Target, small ribosomal subunit protein bS6 from candidate phyla bacteria: MKYEIMAIYKNDLGEEGAANLSKKMQEIITSLGAKVVETNFWGRRKFAYEINHSTEGFYDVISIECESSIVAKLRVKLNLLSGLVRYLITAQK

Starting binder, a 115-residue nanobody: QVQLQESGGGLVQAGGSLRLSCAVSGIAVSKAIMYWYRQAPGKQRELVAIIWLGGLTEYADSAKGRFTISRDNTKNTVYLQMDNLKPEDTAVYYCNALGGGGDYWGQGTQVTVSS

Predicted starting complex, target first:
Amino acid sequence: MKYEIMAIYKNDLGEEGAANLSKKMQEIITSLGAKVVETNFWGRRKFAYEINHSTEGFYDVISIECESSIVAKLRVKLNLLSGLVRYLITAQK
Amino acid sequence: QVQLQESGGGLVQAGGSLRLSCAVSGIAVSKAIMYWYRQAPGKQRELVAIIWLGGLTEYADSAKGRFTISRDNTKNTVYLQMDNLKPEDTAVYYCNALGGGGDYWGQGTQVTVSS
């Protein structure tokens, strides 16, 4: 089954720090047995509203393929990942 | 099957040191993201240290400068060296491996730091 992860990384990481966190995201995903299909690192973007005392952050969109049971395990690890402000995982057609 | 076995816990006076070991079978520690977590009674489990696939290490603020995570690929073992221990470090310490398509946990080892 295919899923899309939209991630927002902390602004004060800077571009290099956000790119490193994107790599750590992919390491977690692949270590759980999910396949990274595509990544789109959008870079720094402004939020519509303030998030974590900032109006900016780094957006990263990661397309993955895995069994639905892996998604719950992934959420546990993402909730512990320093520098990840917010994420949304949606199932794709 | 992947198995993790923690050891090296015990009772120690404040200011002392312990080295925890996590012996791993069924997966190479060099091919897993390795974690140490801890949990005190009545508290949430918290991250202590990470060693990433490429060997980069990270620490929780409470552990920085006092704890060191390392791995020995030939013994397939991960270590947590804990120095300058404080009573607030008292907890069950868990080894965790993320790799090979799974999320594997040890049984935990008790660390008790007396004041």

The site on the target comprised a helical stretch bearing Asn20, Lys24, Glu27, Ile28, Ser31 and Leu32, another bearing Lys73, Lys77 and Leu80, and the loop residues Gly33, Leu81 and Ser82. Numbering runs sequentially along each chain rather than following an antibody scheme. All structures, and all verdicts on whether a mutation helped binding, hurt it or left it alone, came from computation rather than measurement.

In the starting model, the binder's Ile33 in CDR1 lay against target Glu27 and Ile28, while framework Tyr37 hydrogen-bonded to Lys77 and rested on Leu80. In CDR2, Trp52 covered target Lys24, Ile28 and Leu81, Leu53 met Glu27, and Glu58 formed a salt bridge with Lys24. In CDR3, Leu98 sat among target Ile28, Ser31, Leu32 and Lys77, and Gly101 made a backbone-to-backbone hydrogen bond with Ser31. Asn96 and Asp103 of the same loop held Lys77 by a hydrogen bond and a salt bridge, respectively. This design served as the first lead.

Round 1 tested L56T/L98F, and predicted binding was greatly reduced. The binder's Leu56 in CDR2 had only grazed target Lys24, whereas Leu98 had been surrounded by target side chains. The mutant could not be placed reliably on the target, so its contacts were unknown. A phenyl ring may have been too bulky for the space around Ile28 and Leu32, but the two mutations were not separated.

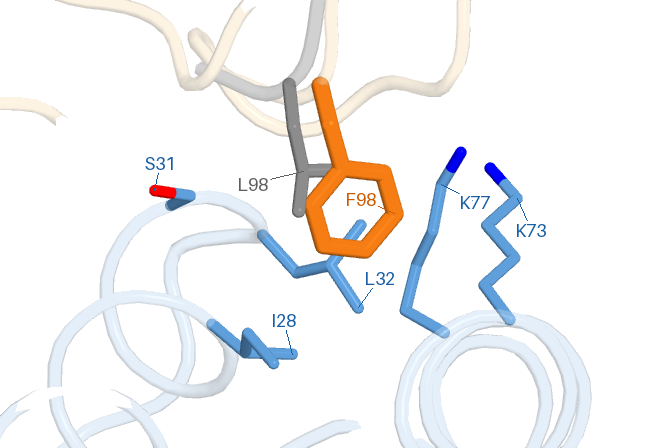
L98F beside target Ile28, Ser31, Leu32, Lys73 and Lys77, with the old side chain gray, the new one orange and the target's residues blue. Dashes in these pictures mark polar contacts in a single prediction; the description keeps to bonds found in a majority of the models.

Round 2 introduced I33V, which was predicted to bind worse. Valine is one carbon shorter than the isoleucine that had reached target Glu27 and Ile28. No dependable model of the complex emerged, so a loss of hydrophobic packing was only a plausible explanation.

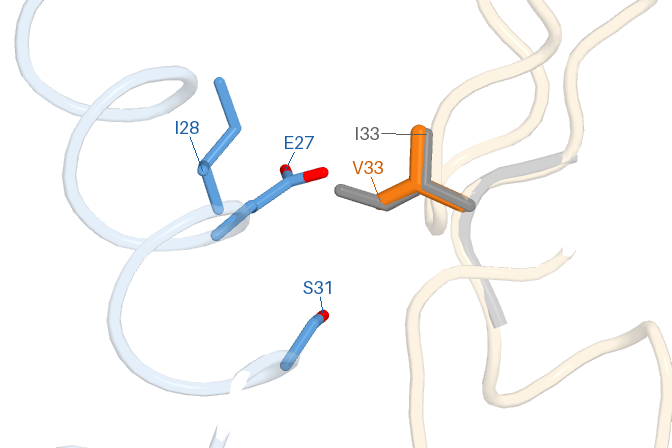
I33V with target Glu27, Ile28 and Ser31.

With G99R/G102A in round 3, predicted affinity fell sharply. Both CDR3 glycines had sat at the edge of contact with target Ser31, and Gly102 also with Leu32. The mutant's position on the target was uncertain. Glycine allows tight turns and close backbone approach, and an added side chain at either position might have interfered with that.

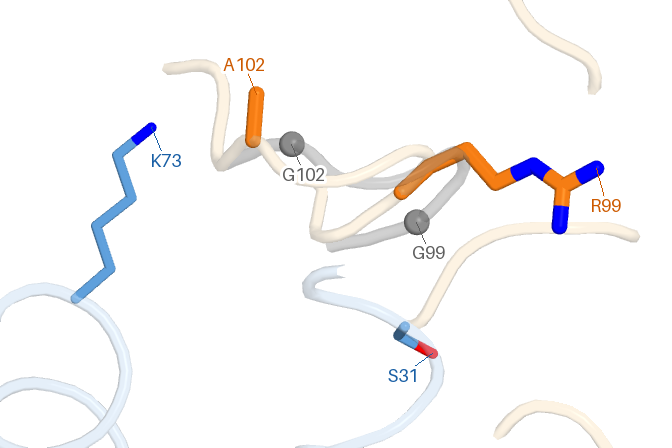
G99R and G102A with target Ser31 and Lys73.

Round 4 combined L53V/D103G, and the design was predicted to bind much worse. The pair shortened the CDR2 side chain lying against target Glu27 and removed the CDR3 carboxylate paired with target Lys77. Either could have mattered, and no trustworthy binding geometry was available to distinguish them.

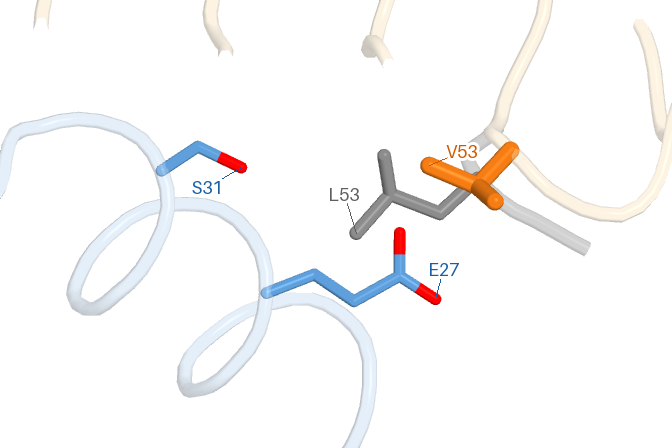
L53V with target Glu27 and Ser31.

In round 5, L56E improved predicted binding. Where leucine had merely brushed target Lys24, glutamate formed a salt bridge with it. The lysine now had acidic partners at binder positions 56 and 58, and this added charge complementarity probably explained the gain. The L56E design became the current lead.

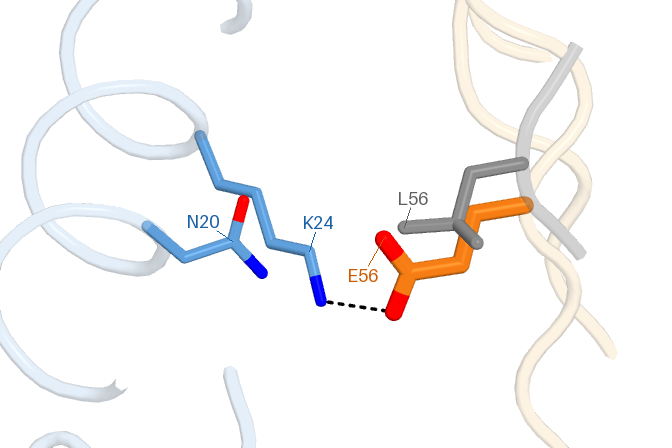
L56E with target Asn20 and Lys24.

Round 6 tried L53F on that lead, and predicted affinity fell. Phenylalanine lay against target Glu27 just as leucine had, so the larger side chain found no new partner. The contacts did not explain the decline.

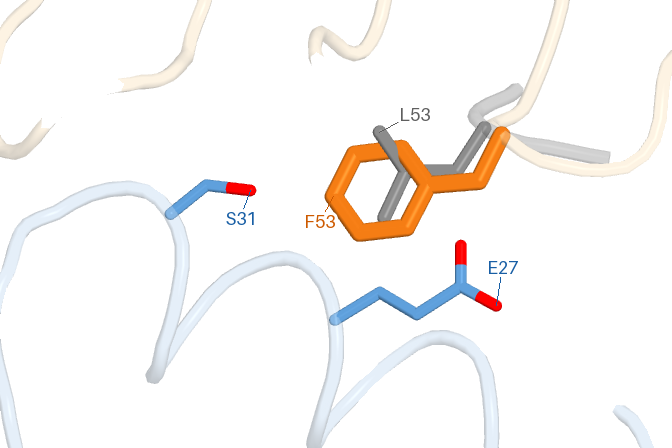
L53F with target Glu27 and Ser31.

After E58D in round 7, predicted binding was essentially unchanged. The shorter aspartate kept the salt bridge to target Lys24, and the binder's Glu56 picked up a hydrogen bond to target Asn20. Either acid appeared to serve in this background, and the current lead kept Glu58.

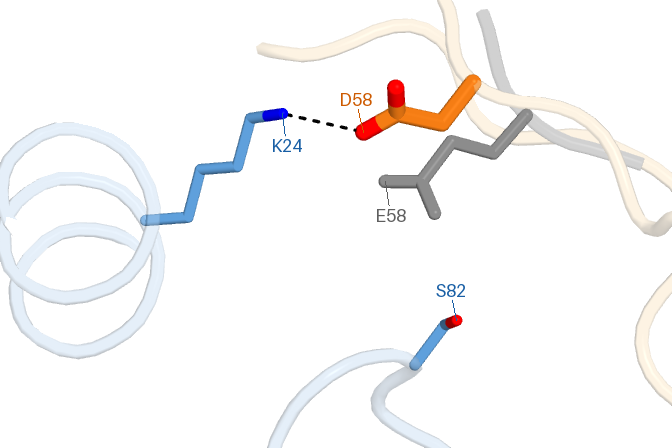
E58D with target Lys24 and Ser82.

Round 8 paired E56D/G101S, and predicted binding was reduced. Asp56 lost the glutamate's salt bridge and only skimmed target Asn20 and Lys24. In CDR3, Ser101 preserved the backbone hydrogen bond to target Ser31. The shorter reach of the acid was the likelier cause, although neither mutation was tested alone.

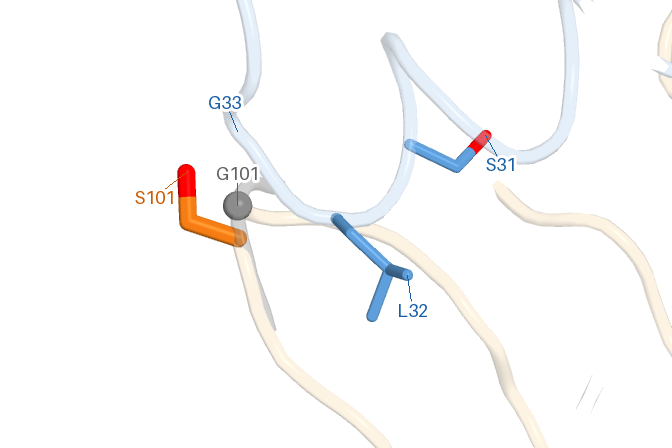
G101S with target Ser31, Leu32 and Gly33.

The round 9 design, L53F/G101S, was predicted to bind worse than the current lead. Phe53 still met target Glu27, and Ser101 still bonded through its backbone to target Ser31. The result resembled that of L53F alone, suggesting that the serine made little difference here.

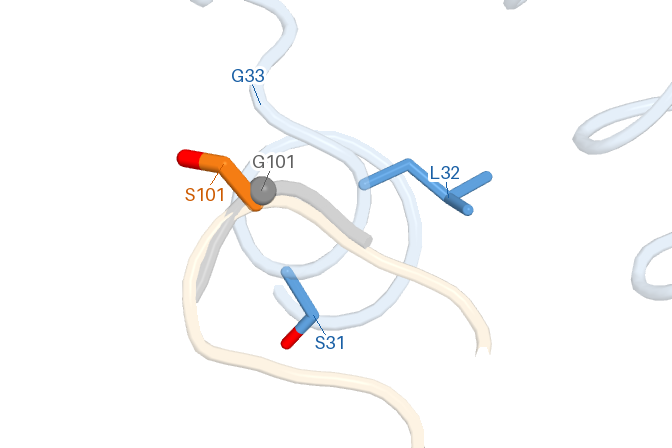
G101S with target Ser31, Leu32 and Gly33.

Round 10 brought L53F/G54S, and predicted affinity rose. Phe53 again lay against target Glu27, and position 54 in CDR2 made no consistent target contact as glycine or serine. The binder's Glu56 gained a hydrogen bond to target Asn20, but that bond had also appeared in round 7 without benefit.

Since L53F alone had been unfavorable, the serine made the difference in the presence of Phe53, perhaps by steadying the loop. Whether it would have helped beside leucine was not tested. Both mutations were carried into the current lead.

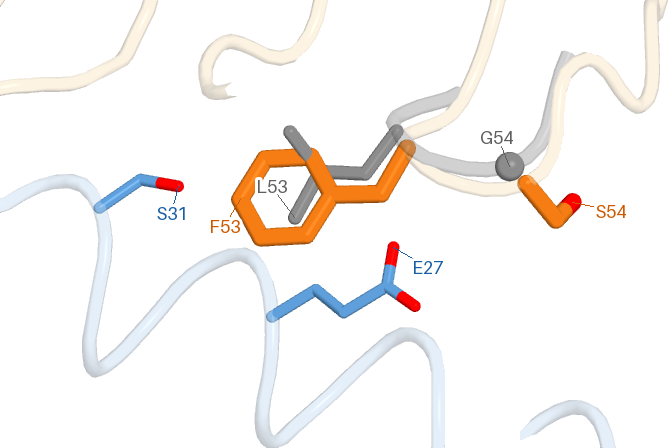
L53F and G54S with target Glu27 and Ser31.

In round 11, L98I/G101S was predicted to bind better. Ile98 kept leucine's contacts with target Ile28, Ser31, Leu32 and Lys77, though not the backbone hydrogen bond to Ser31 that Leu98 had made in the lead. Ser101 retained its own backbone bond to Ser31, and the binder's Tyr35 in CDR1 came to rest against target Leu80.

Isoleucine branches closer to the backbone and may have seated the binder a little differently, but the gain could not be assigned to either mutation. The pair joined the current lead.

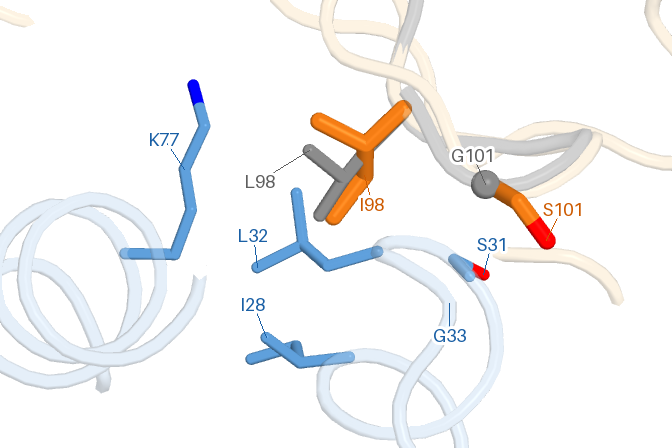
L98I and G101S with target Ile28, Ser31, Leu32, Gly33 and Lys77.

Round 12 tested W52F/I98L, and predicted affinity dropped steeply. Phe52 still reached target Lys24 and Leu81 but lost the tryptophan's contact with Ile28. The restored Leu98 had the same neighbors as isoleucine, and the binder's Glu56 added packing against target Lys24. The smaller ring at 52 was the more visible defect.

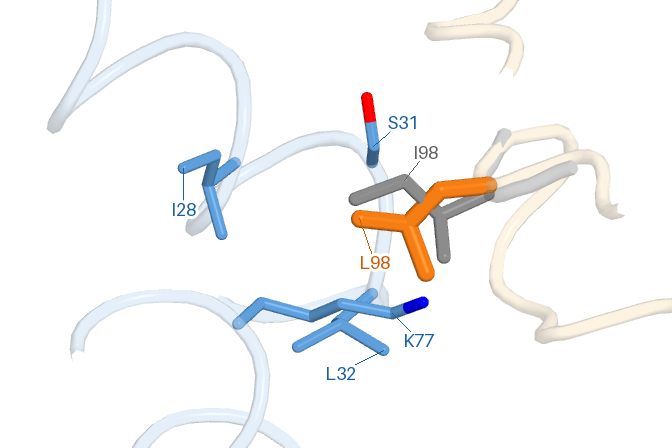
I98L with target Ile28, Ser31, Leu32 and Lys77.

Round 13 made W52F alone, and predicted binding was again greatly reduced. Once more, phenylalanine touched target Lys24 and Leu81 but missed Ile28. This mutation was therefore enough to produce a large loss without I98L. The broad indole of tryptophan probably covered this hydrophobic patch more completely than a single ring could.

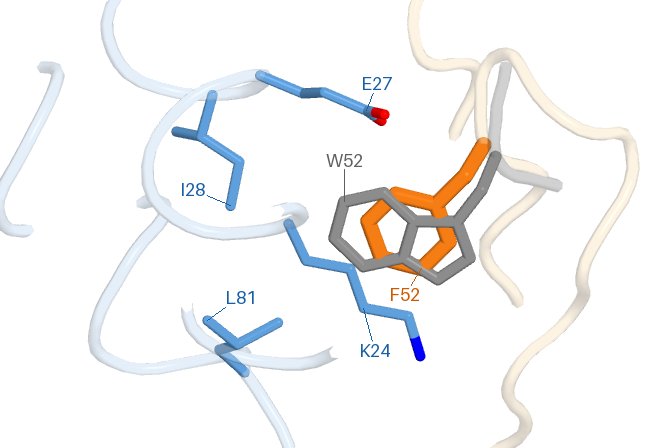
W52F with target Lys24, Glu27, Ile28 and Leu81.

Round 14 returned to E58D, and predicted affinity fell. The salt bridge with target Lys24 survived, but the binder's Tyr35 lost contact with target Leu80. The same mutation had been neutral in round 7, before the lead acquired that contact. The shorter acid may have held Lys24 at the cost of a small shift that the newer interface tolerated less well.

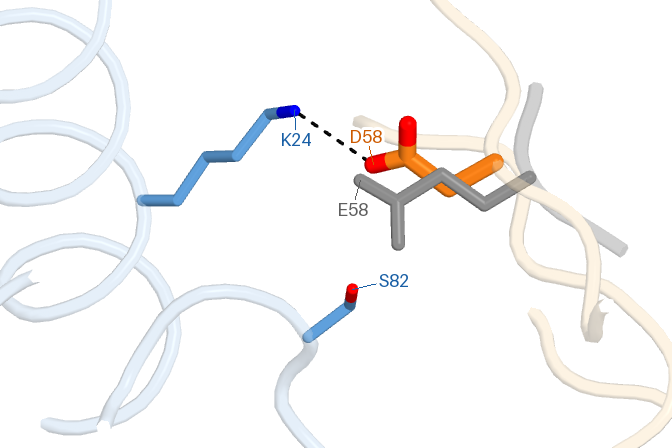
E58D with target Lys24 and Ser82.

In round 15, E58D/G102K was predicted to bind far worse. Asp58 again kept its salt bridge while Tyr35 parted from target Leu80. In the current lead, the binder's Gly99 and Gly102 both made backbone hydrogen bonds to target Ser31. These disappeared, leaving Lys102 in only glancing contact. The loss exceeded that of E58D alone, which implicated the lysine, probably through disruption of the CDR3 turn.

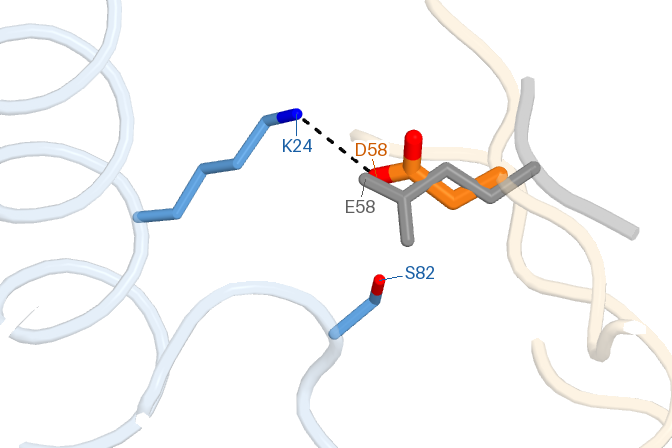
E58D with target Lys24 and Ser82.

Round 16 combined W52F/E56D, and predicted binding was reduced. This time Phe52 contacted target Lys24, Glu27, Ile28 and Leu81. Asp56 gave up the salt bridge, instead lying against Lys24 and hydrogen-bonding to target Asn20. The binder's Phe53 gained a backbone hydrogen bond to target Glu27, while Gly102 lost its bond to Ser31.

The penalty was smaller than for W52F alone, so aspartate seemed to compensate in part, perhaps by letting the ring regain Ile28. The current lead was retained.

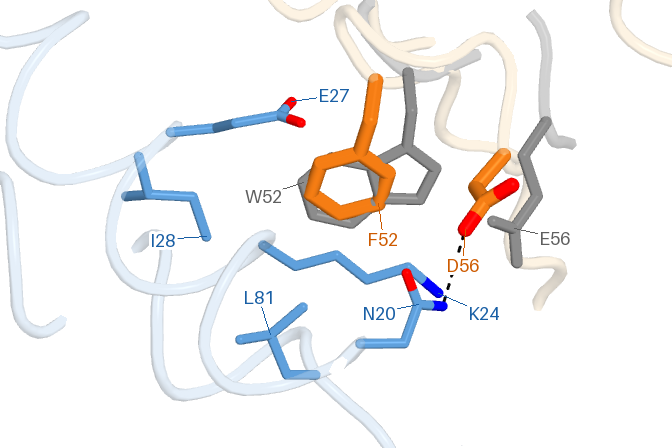
W52F and E56D with target Asn20, Lys24, Glu27, Ile28 and Leu81.

The best design overall was the round 11 lead, carrying L53F/G54S/L56E/L98I/G101S. It was predicted to bind far better than the starting nanobody, and its interface was modelled with confidence.

Final binder: QVQLQESGGGLVQAGGSLRLSCAVSGIAVSKAIMYWYRQAPGKQRELVAIIWFSGETEYADSAKGRFTISRDNTKNTVYLQMDNLKPEDTAVYYCNAIGGSGDYWGQGTQVTVSS

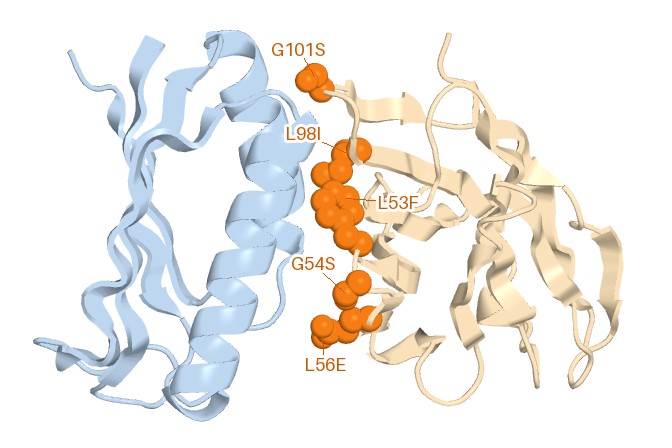
The whole final complex, with the target pale blue, the binder pale orange and the side chains that differ from the start as orange spheres.

Taken together, the predictions favored a binder that covered the target's Ile28, Leu32 and Leu81 with well-fitted hydrophobic side chains: isoleucine at 33, tryptophan at 52 and an aliphatic residue at 98, where isoleucine did best in company with Ser101. Target Lys24 was best served by glutamates at both 56 and 58. Around target Lys77 and Leu80, the final model used Tyr35, Tyr37, framework Leu47 and Asn96. Asp103 remained in the sequence, though its starting salt bridge was not among the final contacts. Target Ser31 was held by the backbones of Gly99, Ser101 and Gly102, and Phe53 against target Glu27 was favored only with Ser54 beside it.

The predictions argued against smaller side chains at 33 and 52, against shortening either glutamate in the final design, and against replacing Gly102, most clearly with lysine. Phe98, Arg99, Val53 and Gly103 each appeared only in an unfavorable pair, so they warranted caution without being individually ruled out.